# A nanobody against the 14 kDa subunit of replication protein A

The target, replication protein A 14 kDa subunit from Heteroscleromorpha (possibly a single domain): MDGPKTRVNFSMLPKHAGQYVCVVGKNLGVGPGGMTLSLETSDQQKMTAHFSKPQKDPLSAYVELVGKVGPDLSLQVERAVSFGSEFDLDAYNEVVQLSAQLPAIFPSSSY

The starting nanobody, 112 residues long: EVQLVESGGGLVQAGGSLRLSCVASGIIVRLAAMAWYRQPPGNERDWVATIYRDFIKYADSVKGRFTVSRDNAKNTLYLQMNSLEPEDTATYYCWDINNDIWGQGTLVTVSS

Modelled complex:
């Protein structure tokens, strides 16, 4: 999947149903068989991410997920990237909310 | 602790109607992201509808026949099912998306 993906928090997911987005959050654990991941979003909601293949490599405490938003507000993951053991989700959430409110200040995107 | 209790299932003839209830505790239904799923006999759970604040979306197979609503005073999520077909026969579950909590399910059987 090429091109920029809109960065979102949980509250923005309804507007992006069926679209590819980028979500950064806290890794709350991988489910049985390595096919799912529970994620705490930057606006402190929990969501489920689904993988197409079992996750063999451990992901760090903070992760970036790129994937398609499902109709149940889950994410069908195309790409996952580890962000390490520390990340400022509150600051990320402020940037995400600000870019949604003030698109003239931020570069054009498909959000 | 979050708990969800579905009710309202039963036997109904094709063309009939039922309203399912999901009474919640430990969350505020008005604010929660919630969904209805159904599991037909011998099959996997299928998504039926999602509600989150003003967002409501339905599976194509039920669109126009099913309606999701809430009663905020009773902290209850509803699924109004009209024009029921035998293919709607399933155990229906409500799901608290944010906490990953499922109810016990309520059985709906639609006879021809």
């Amino acid at each position: 999947m090429d091109g920029p993906k809109t960065r979102v928090n949980f509250s923005m997911l309804p507007k992006h149903a069926g679209q590819y987005v980028c979500v950064v959050g806290k890794n709350l654990g991988v489910g049985p068989g390595g096919m799912t991941l529970s994620l705490e979003t930057s606006d402190q909601q929990k969501m489920t991410a689904h993988f197409s293949k079992p996750q063999k490599d451990p992901l760090s405490a903070y992760v970036e997920l790129v994937g398609k938003v499902g109709p149940d507000l889950s994410l069908q993951v195309e790409r996952a990237v580890s962000f390490g053991s520390e990340f400022d989700l509150d600051a990320y959430n402020e940037v995400v909310q600000l870019s949604a409110q003030l698109p003239a200040i931020f570069p054009s995107s498909s959000y | 602790e979050v708990q969800l209790v579905e009710s309202g299932g039963g036997l109904v003839q094709a063309g009939g109607s039922l309203r399912l209830s999901c009474v919640a505790s430990g969350i505020i239904v008005r604010l929660a992201a919630m969904a209805w799923y159904r599991q037909p006999p011998g099959n996997e759970r299928d998504w039926v509808a999602t509600i989150y604040r003003d967002f409501i979306k339905y599976a194509d197979s039920v669109k126009g026949r099913f309606t999701v609503s809430r009663d905020n005073a009773k902290n209850t999520l509803y699924l109004q099912m009209n024009s029921l077909e035998p293919e709607d026969t399933a155990t229906y579950y409500c799901w608290d998306i944010n906490n990953d909590i499922w109810g016990q399910g309520t059985l709906v059987t639609v006879s021809s």

The site combined a helical patch of the target (F10, S11, P14), a loop running into a strand (P71, D72, L73), and strand residues around K46. Every structure and binding outcome here was computed, and nothing was measured. Numbering runs sequentially along each chain, without an antibody scheme.

Initially, binder Y52 and F55 in CDR2 spanned the helical patch and target L73, while A33 in CDR1 lay against target F10. Binder W47, T50 and K57 gathered around target P71, and binder Y37 and W95 met target D72. In CDR3, N98 reached target K46. Each step made one replacement in the baseline, the best design up to that point.

## The CDR2 face and CDR3 position 98

Step 1. With N to L at position 98 in place, the binder was predicted to fall far short of the baseline. The asparagine had hydrogen-bonded to the backbone of target K46, and the variant had no reliable pose. Leucine is similar in size, but its side chain cannot hydrogen-bond, which probably mattered.

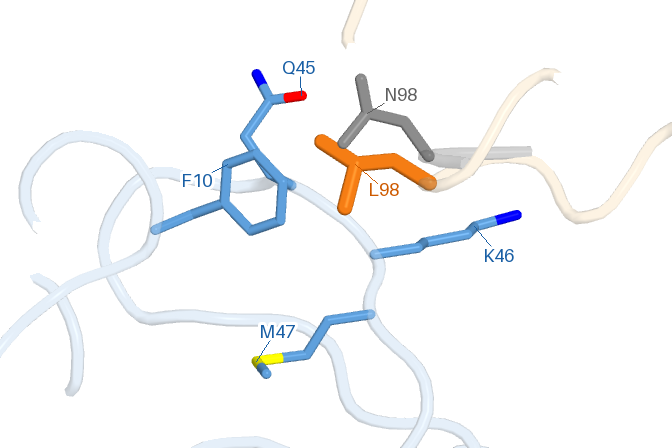
N to L at position 98, overlaid on the earlier pose, with the old side chain gray, the new one orange, and target F10, Q45, K46 and M47 blue. Only one of the repeated predictions is pictured each time, with dashes for its possible hydrogen bonds; the discussion ignores those that don't recur across predictions.

Step 2. Against the baseline, Y to N at position 52 lost heavily on predicted affinity. The tyrosine had covered target F10, S11, P14 and L73, and without it the binder could not be placed confidently. A small amide presumably made a poor cover for this largely nonpolar surface.

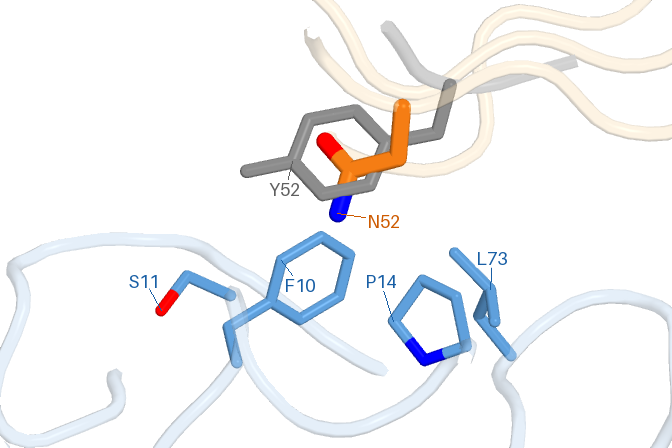
Y to N at position 52, beside target F10, S11, P14 and L73.

Step 3. After T to H at position 50, modelled engagement with the target faded sharply. The threonine had hydrogen-bonded to the target's P71 backbone while resting against D72 and L73. No dependable pose emerged with histidine, whose ring may have been too bulky there.

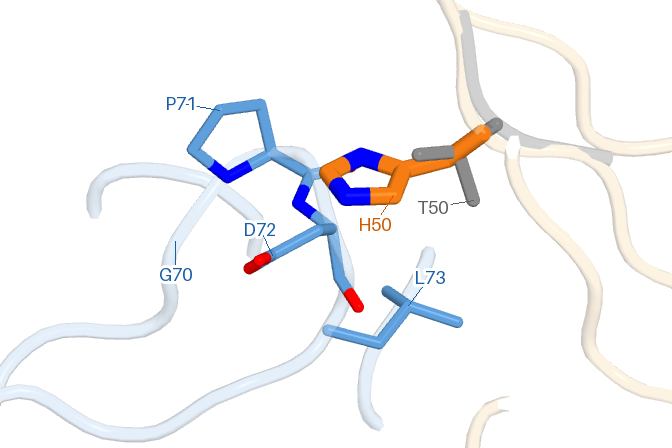
T to H at position 50, overlaid on the earlier pose near target P71, D72 and L73.

Step 4. Following Y to I at position 52, the binder was expected to bind far less tightly. Its placement became uncertain once the ring over target F10 and P14 was gone, suggesting that hydrophobicity alone was not enough.

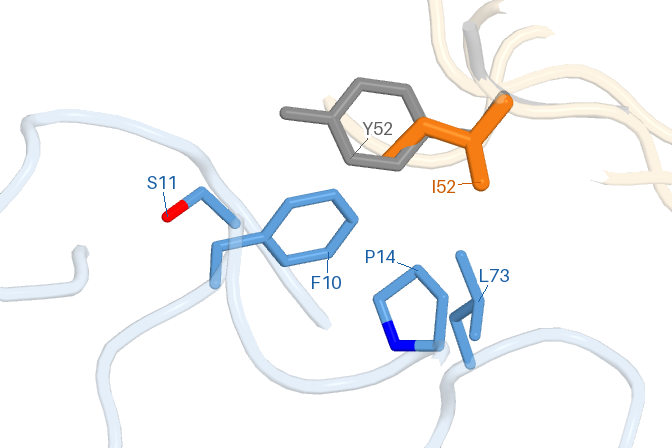
Y to I at position 52, overlaid on the earlier pose near target F10, S11, P14 and L73.

Step 5. Checked in silico, Y to P at position 52 looked like a downgrade. Proline also removed the ring from the helical patch and left no trustworthy pose. The contacts did not explain why it cost less than asparagine or isoleucine.

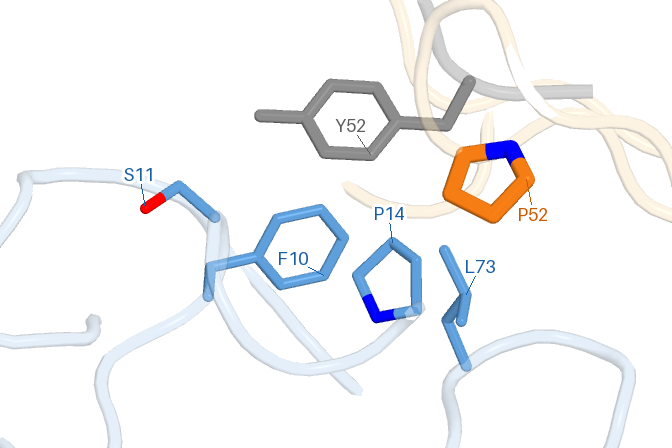
Y to P at position 52, overlaid on the earlier pose near target F10, S11, P14 and L73.

Step 6. With F to I at position 55, the binder was predicted to underperform the baseline. Phenylalanine had lain across target P14 and L73, a span the shorter, branched isoleucine perhaps could not cover. The variant's pose was too uncertain to confirm this.

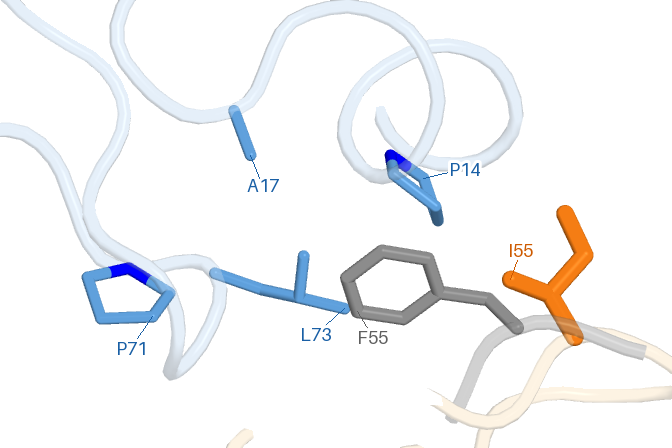
F to I at position 55, beside target P14, A17, P71 and L73.

Step 7. Against the baseline, still the starting design, N to Y at position 98 lost badly on computed affinity. No convincing complex formed. Tyrosine can hydrogen-bond, but its long, rigid ring probably could not present the hydroxyl to the target K46 backbone.

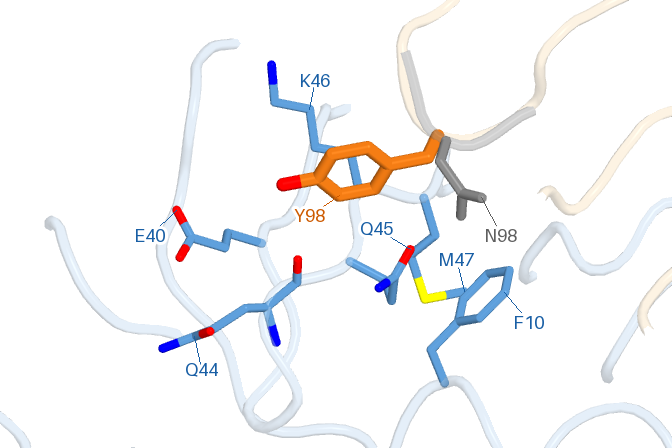
N to Y at position 98, overlaid on the earlier pose near target F10, Q45, K46 and M47.

## CDR3 along the target strand

Step 8. With I to T at position 97, modelled engagement intensified greatly, and this variant became the baseline. Isoleucine had only grazed target K46 and D72. Threonine settled against D72 and made a backbone hydrogen bond to target T48. Binder W95 also gained packing against T48, although binder T50 lost its contact with target L73. The smaller, more polar residue may have let CDR3 sit closer to the strand.

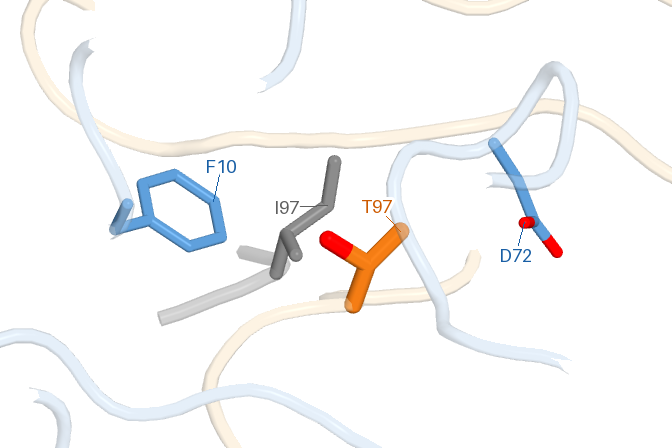
I to T at position 97, beside target F10 and D72.

Step 9. Following N to Q at position 98, the binder was expected to bind much more tightly, and Q98 joined T97 in the baseline. Glutamine kept the packing against target K46 and the bond to its backbone, while adding a hydrogen bond to target Q45 and contact with target F10. Nearby, binder W95 reached target H50, and binder T97 bonded to the target D72 backbone. The extra methylene apparently gave reach while preserving the amide that leucine and tyrosine lacked.

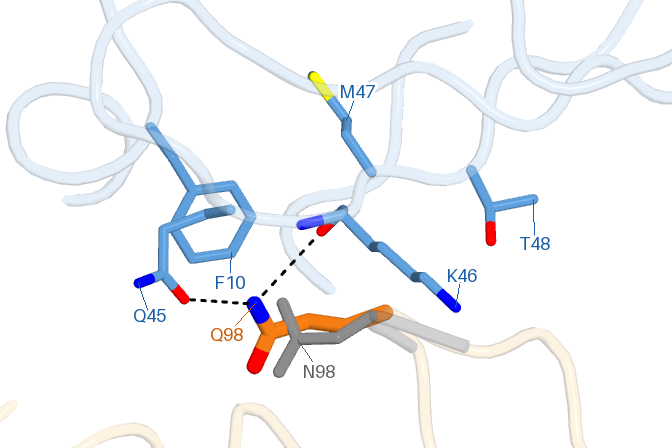
N to Q at position 98, beside target F10, Q45, K46 and T48.

## CDR2 and CDR1

Step 10. In silico, Y to W at position 52 looked like a wash, so tyrosine stayed. Tryptophan covered target F10, P14 and L73, as tyrosine did in this baseline, and added S11, while binder T50 regained target L73. Another broad aromatic face seemed acceptable, but the added contacts brought no evident benefit.

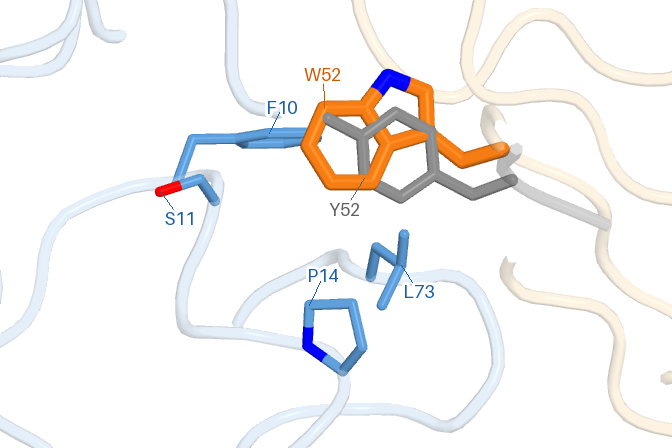
Y to W at position 52, beside target F10, S11, P14 and L73.

Step 11. With K to L at position 57 in place, the binder was predicted to match the baseline, and lysine was retained. By now the lysine only brushed target A17 and P71. Leucine made fuller contact with P71, but this edge of the site apparently contributed little.

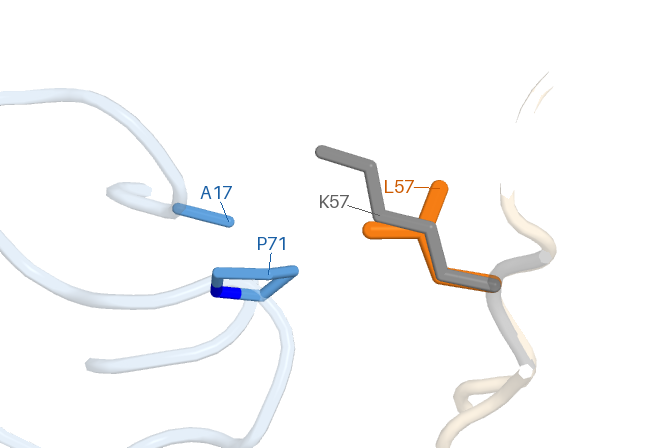
K to L at position 57, beside target A17 and P71.

Step 12. Against the baseline, Y to V at position 52 lost by a wide margin on predicted affinity. Packing against target F10, P14 and L73 gave way to an unresolved pose. Like isoleucine, valine probably lacked the breadth to stand in for an aromatic ring.

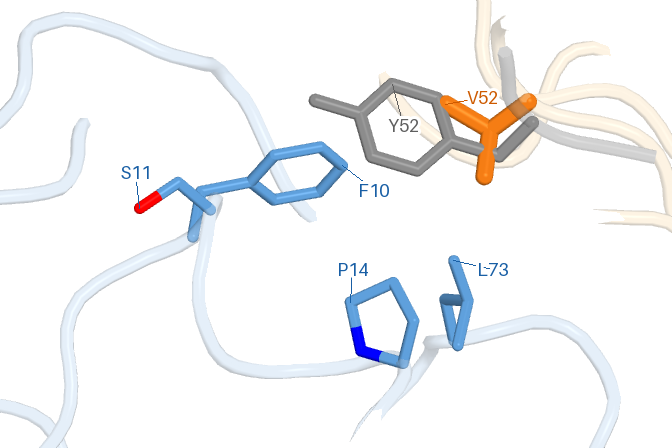
Y to V at position 52, beside target F10, S11, P14 and L73.

Step 13. After I to T at position 28, modelled engagement held about steady, and the replacement was not kept. Neither residue made persistent contact with the target from this CDR1 position, which plausibly explained the indifference.

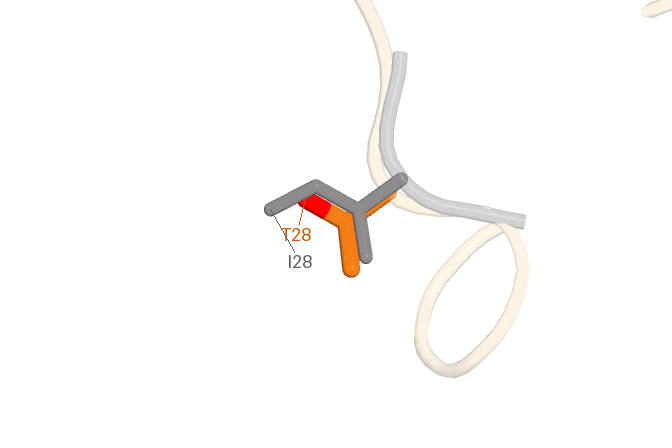
I to T at position 28, with no target residue close enough to draw.

Step 14. Following F to L at position 55, the binder was expected to bind less tightly. Leucine still met target P14 but no longer packed against target L73. As with isoleucine, an aliphatic side chain seemed unable to bridge what the ring had spanned.

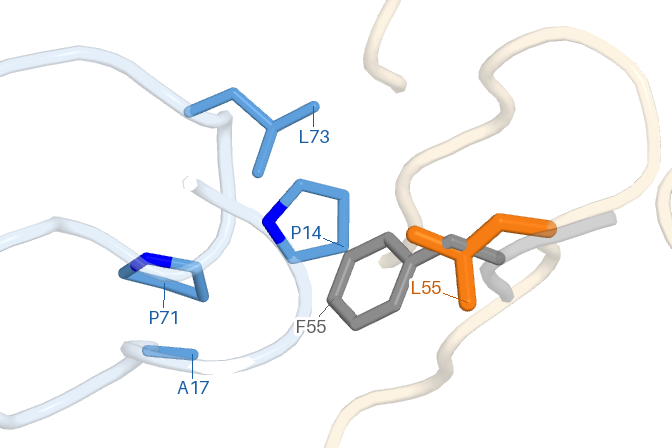
F to L at position 55, beside target P14, A17, P71 and L73.

## CDR3 contacts and the P14–L73 patch

Step 15. Checked in silico, D to T at position 100 looked like a major downgrade. The aspartate had rested against target T48, whereas threonine hydrogen-bonded to it. Binder W95 gained a hydrogen bond to target D72 but lost its packing against target T48 and H50. CDR3 may have shifted unfavorably, though the contacts alone did not explain so large a loss.

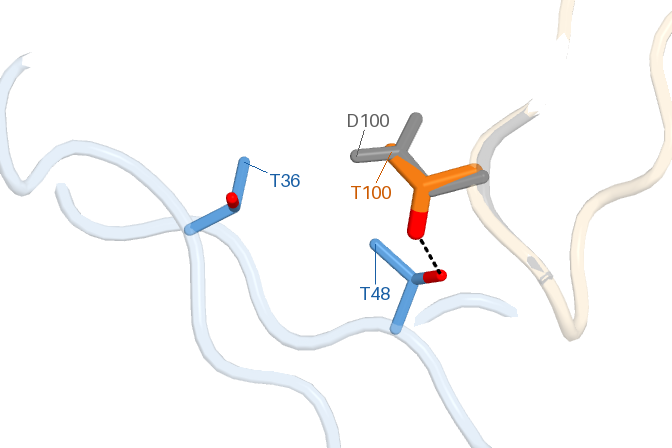
D to T at position 100, beside target T36 and T48.

Step 16. With Q to H at position 98, the binder was predicted to trail the baseline. Histidine preserved the contacts with target F10 and K46, including the bond to the K46 backbone. However, the hydrogen bond to target Q45 disappeared, as did the packing of binder T97 against target D72. The ring probably could not reproduce the flexible amide's geometry.

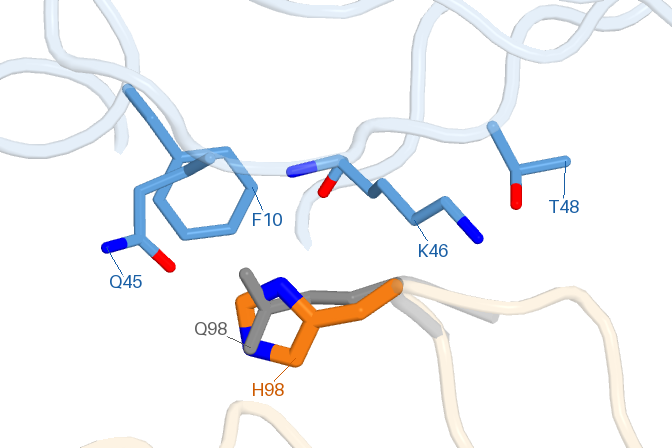
Q to H at position 98, beside target F10, Q45, K46 and T48.

Step 17. Against the baseline, F to G at position 55 lost severely on computed affinity. No side chain remained to cover target P14 and L73, and the binder found no credible placement. Losing all that nonpolar bulk, and perhaps loosening CDR2, would explain a steeper cost than with leucine or isoleucine.

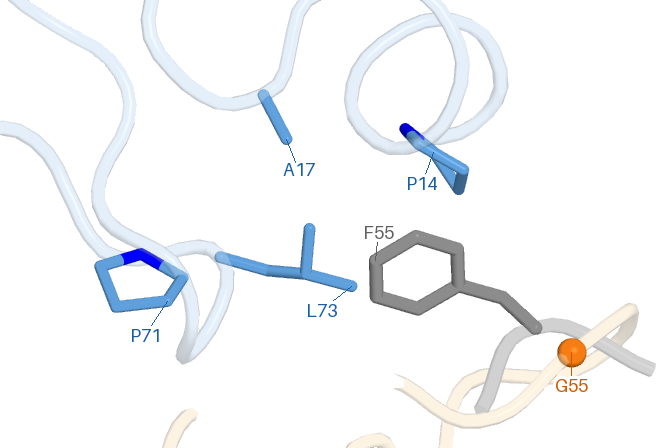
F to G at position 55, overlaid on the earlier pose near target P14, A17, P71 and L73.

Step 18. After T to K at position 97, modelled engagement fell away steeply. Threonine had linked target T48 and D72 through hydrogen bonds, while the lysine variant had no reliable pose. Despite the nearby acidic D72, lysine was probably too long for a position where isoleucine had also fared poorly.

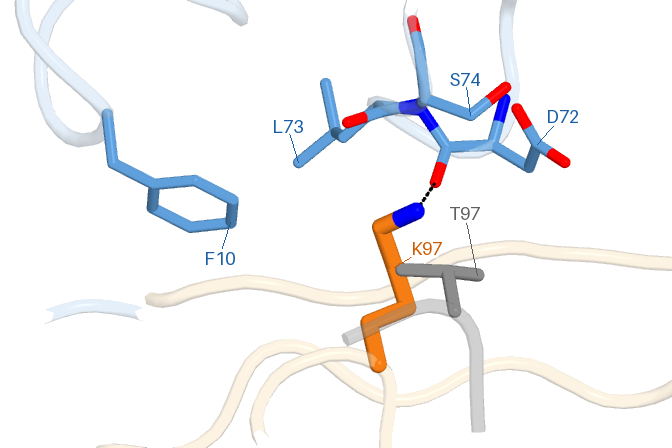
T to K at position 97, beside target F10, D72, L73 and S74.

Step 19. Following W to Y at position 95, the binder was expected to bind more tightly, and the replacement was kept. Tryptophan had pressed against target T48, H50 and D72, whereas tyrosine only skimmed H50 and D72. Meanwhile, binder T50 recovered target L73, and binder Q98 gained a backbone hydrogen bond to target T48. The benefit may have been indirect, with the smaller ring letting other residues seat better.

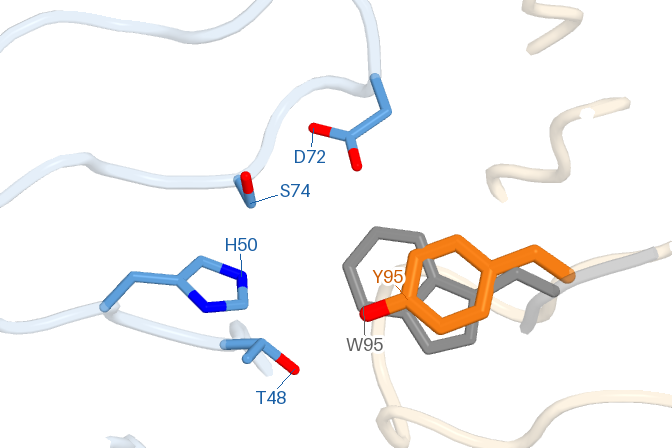
W to Y at position 95, beside target T48, H50, D72 and S74.

## The whole interface

The best design combined W to Y at position 95, I to T at position 97 and N to Q at position 98. It was predicted to be far better than the start, with a confidently modelled interface.

Its sequence: EVQLVESGGGLVQAGGSLRLSCVASGIIVRLAAMAWYRQPPGNERDWVATIYRDFIKYADSVKGRFTVSRDNAKNTLYLQMNSLEPEDTATYYCYDTQNDIWGQGTLVTVSS

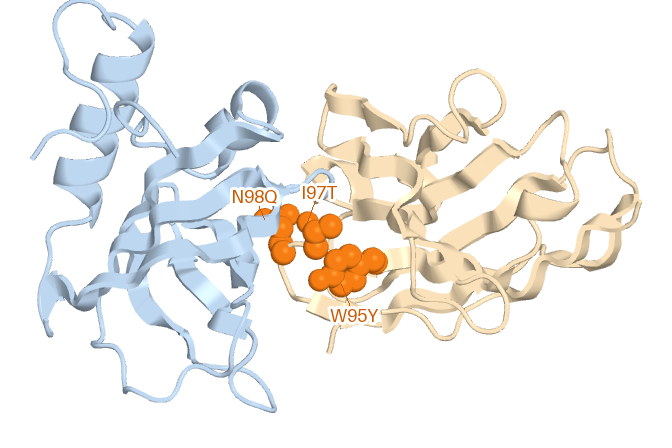
The final complex, with the target pale blue, the binder pale orange, and side chains that differ from the start as orange spheres.

Over the target's nonpolar F10, P14 and L73, the predictions favored broad aromatic side chains: tyrosine or tryptophan at binder position 52 and phenylalanine at 55. Beside the target's P71–D72 loop, they preferred compact threonines at binder positions 50 and 97. Along the strand from target Q45 to H50, they favored glutamine at binder position 98, aspartate over threonine at 100, and tyrosine over tryptophan at 95. Binder A33, Y37 and W47 also made contacts but were never varied, while the replacements at 28 and 57 made little difference.

The predictions argued against small or aliphatic residues at binder positions 52 and 55, extra bulk at 50 and 97, and giving up the amide at 98.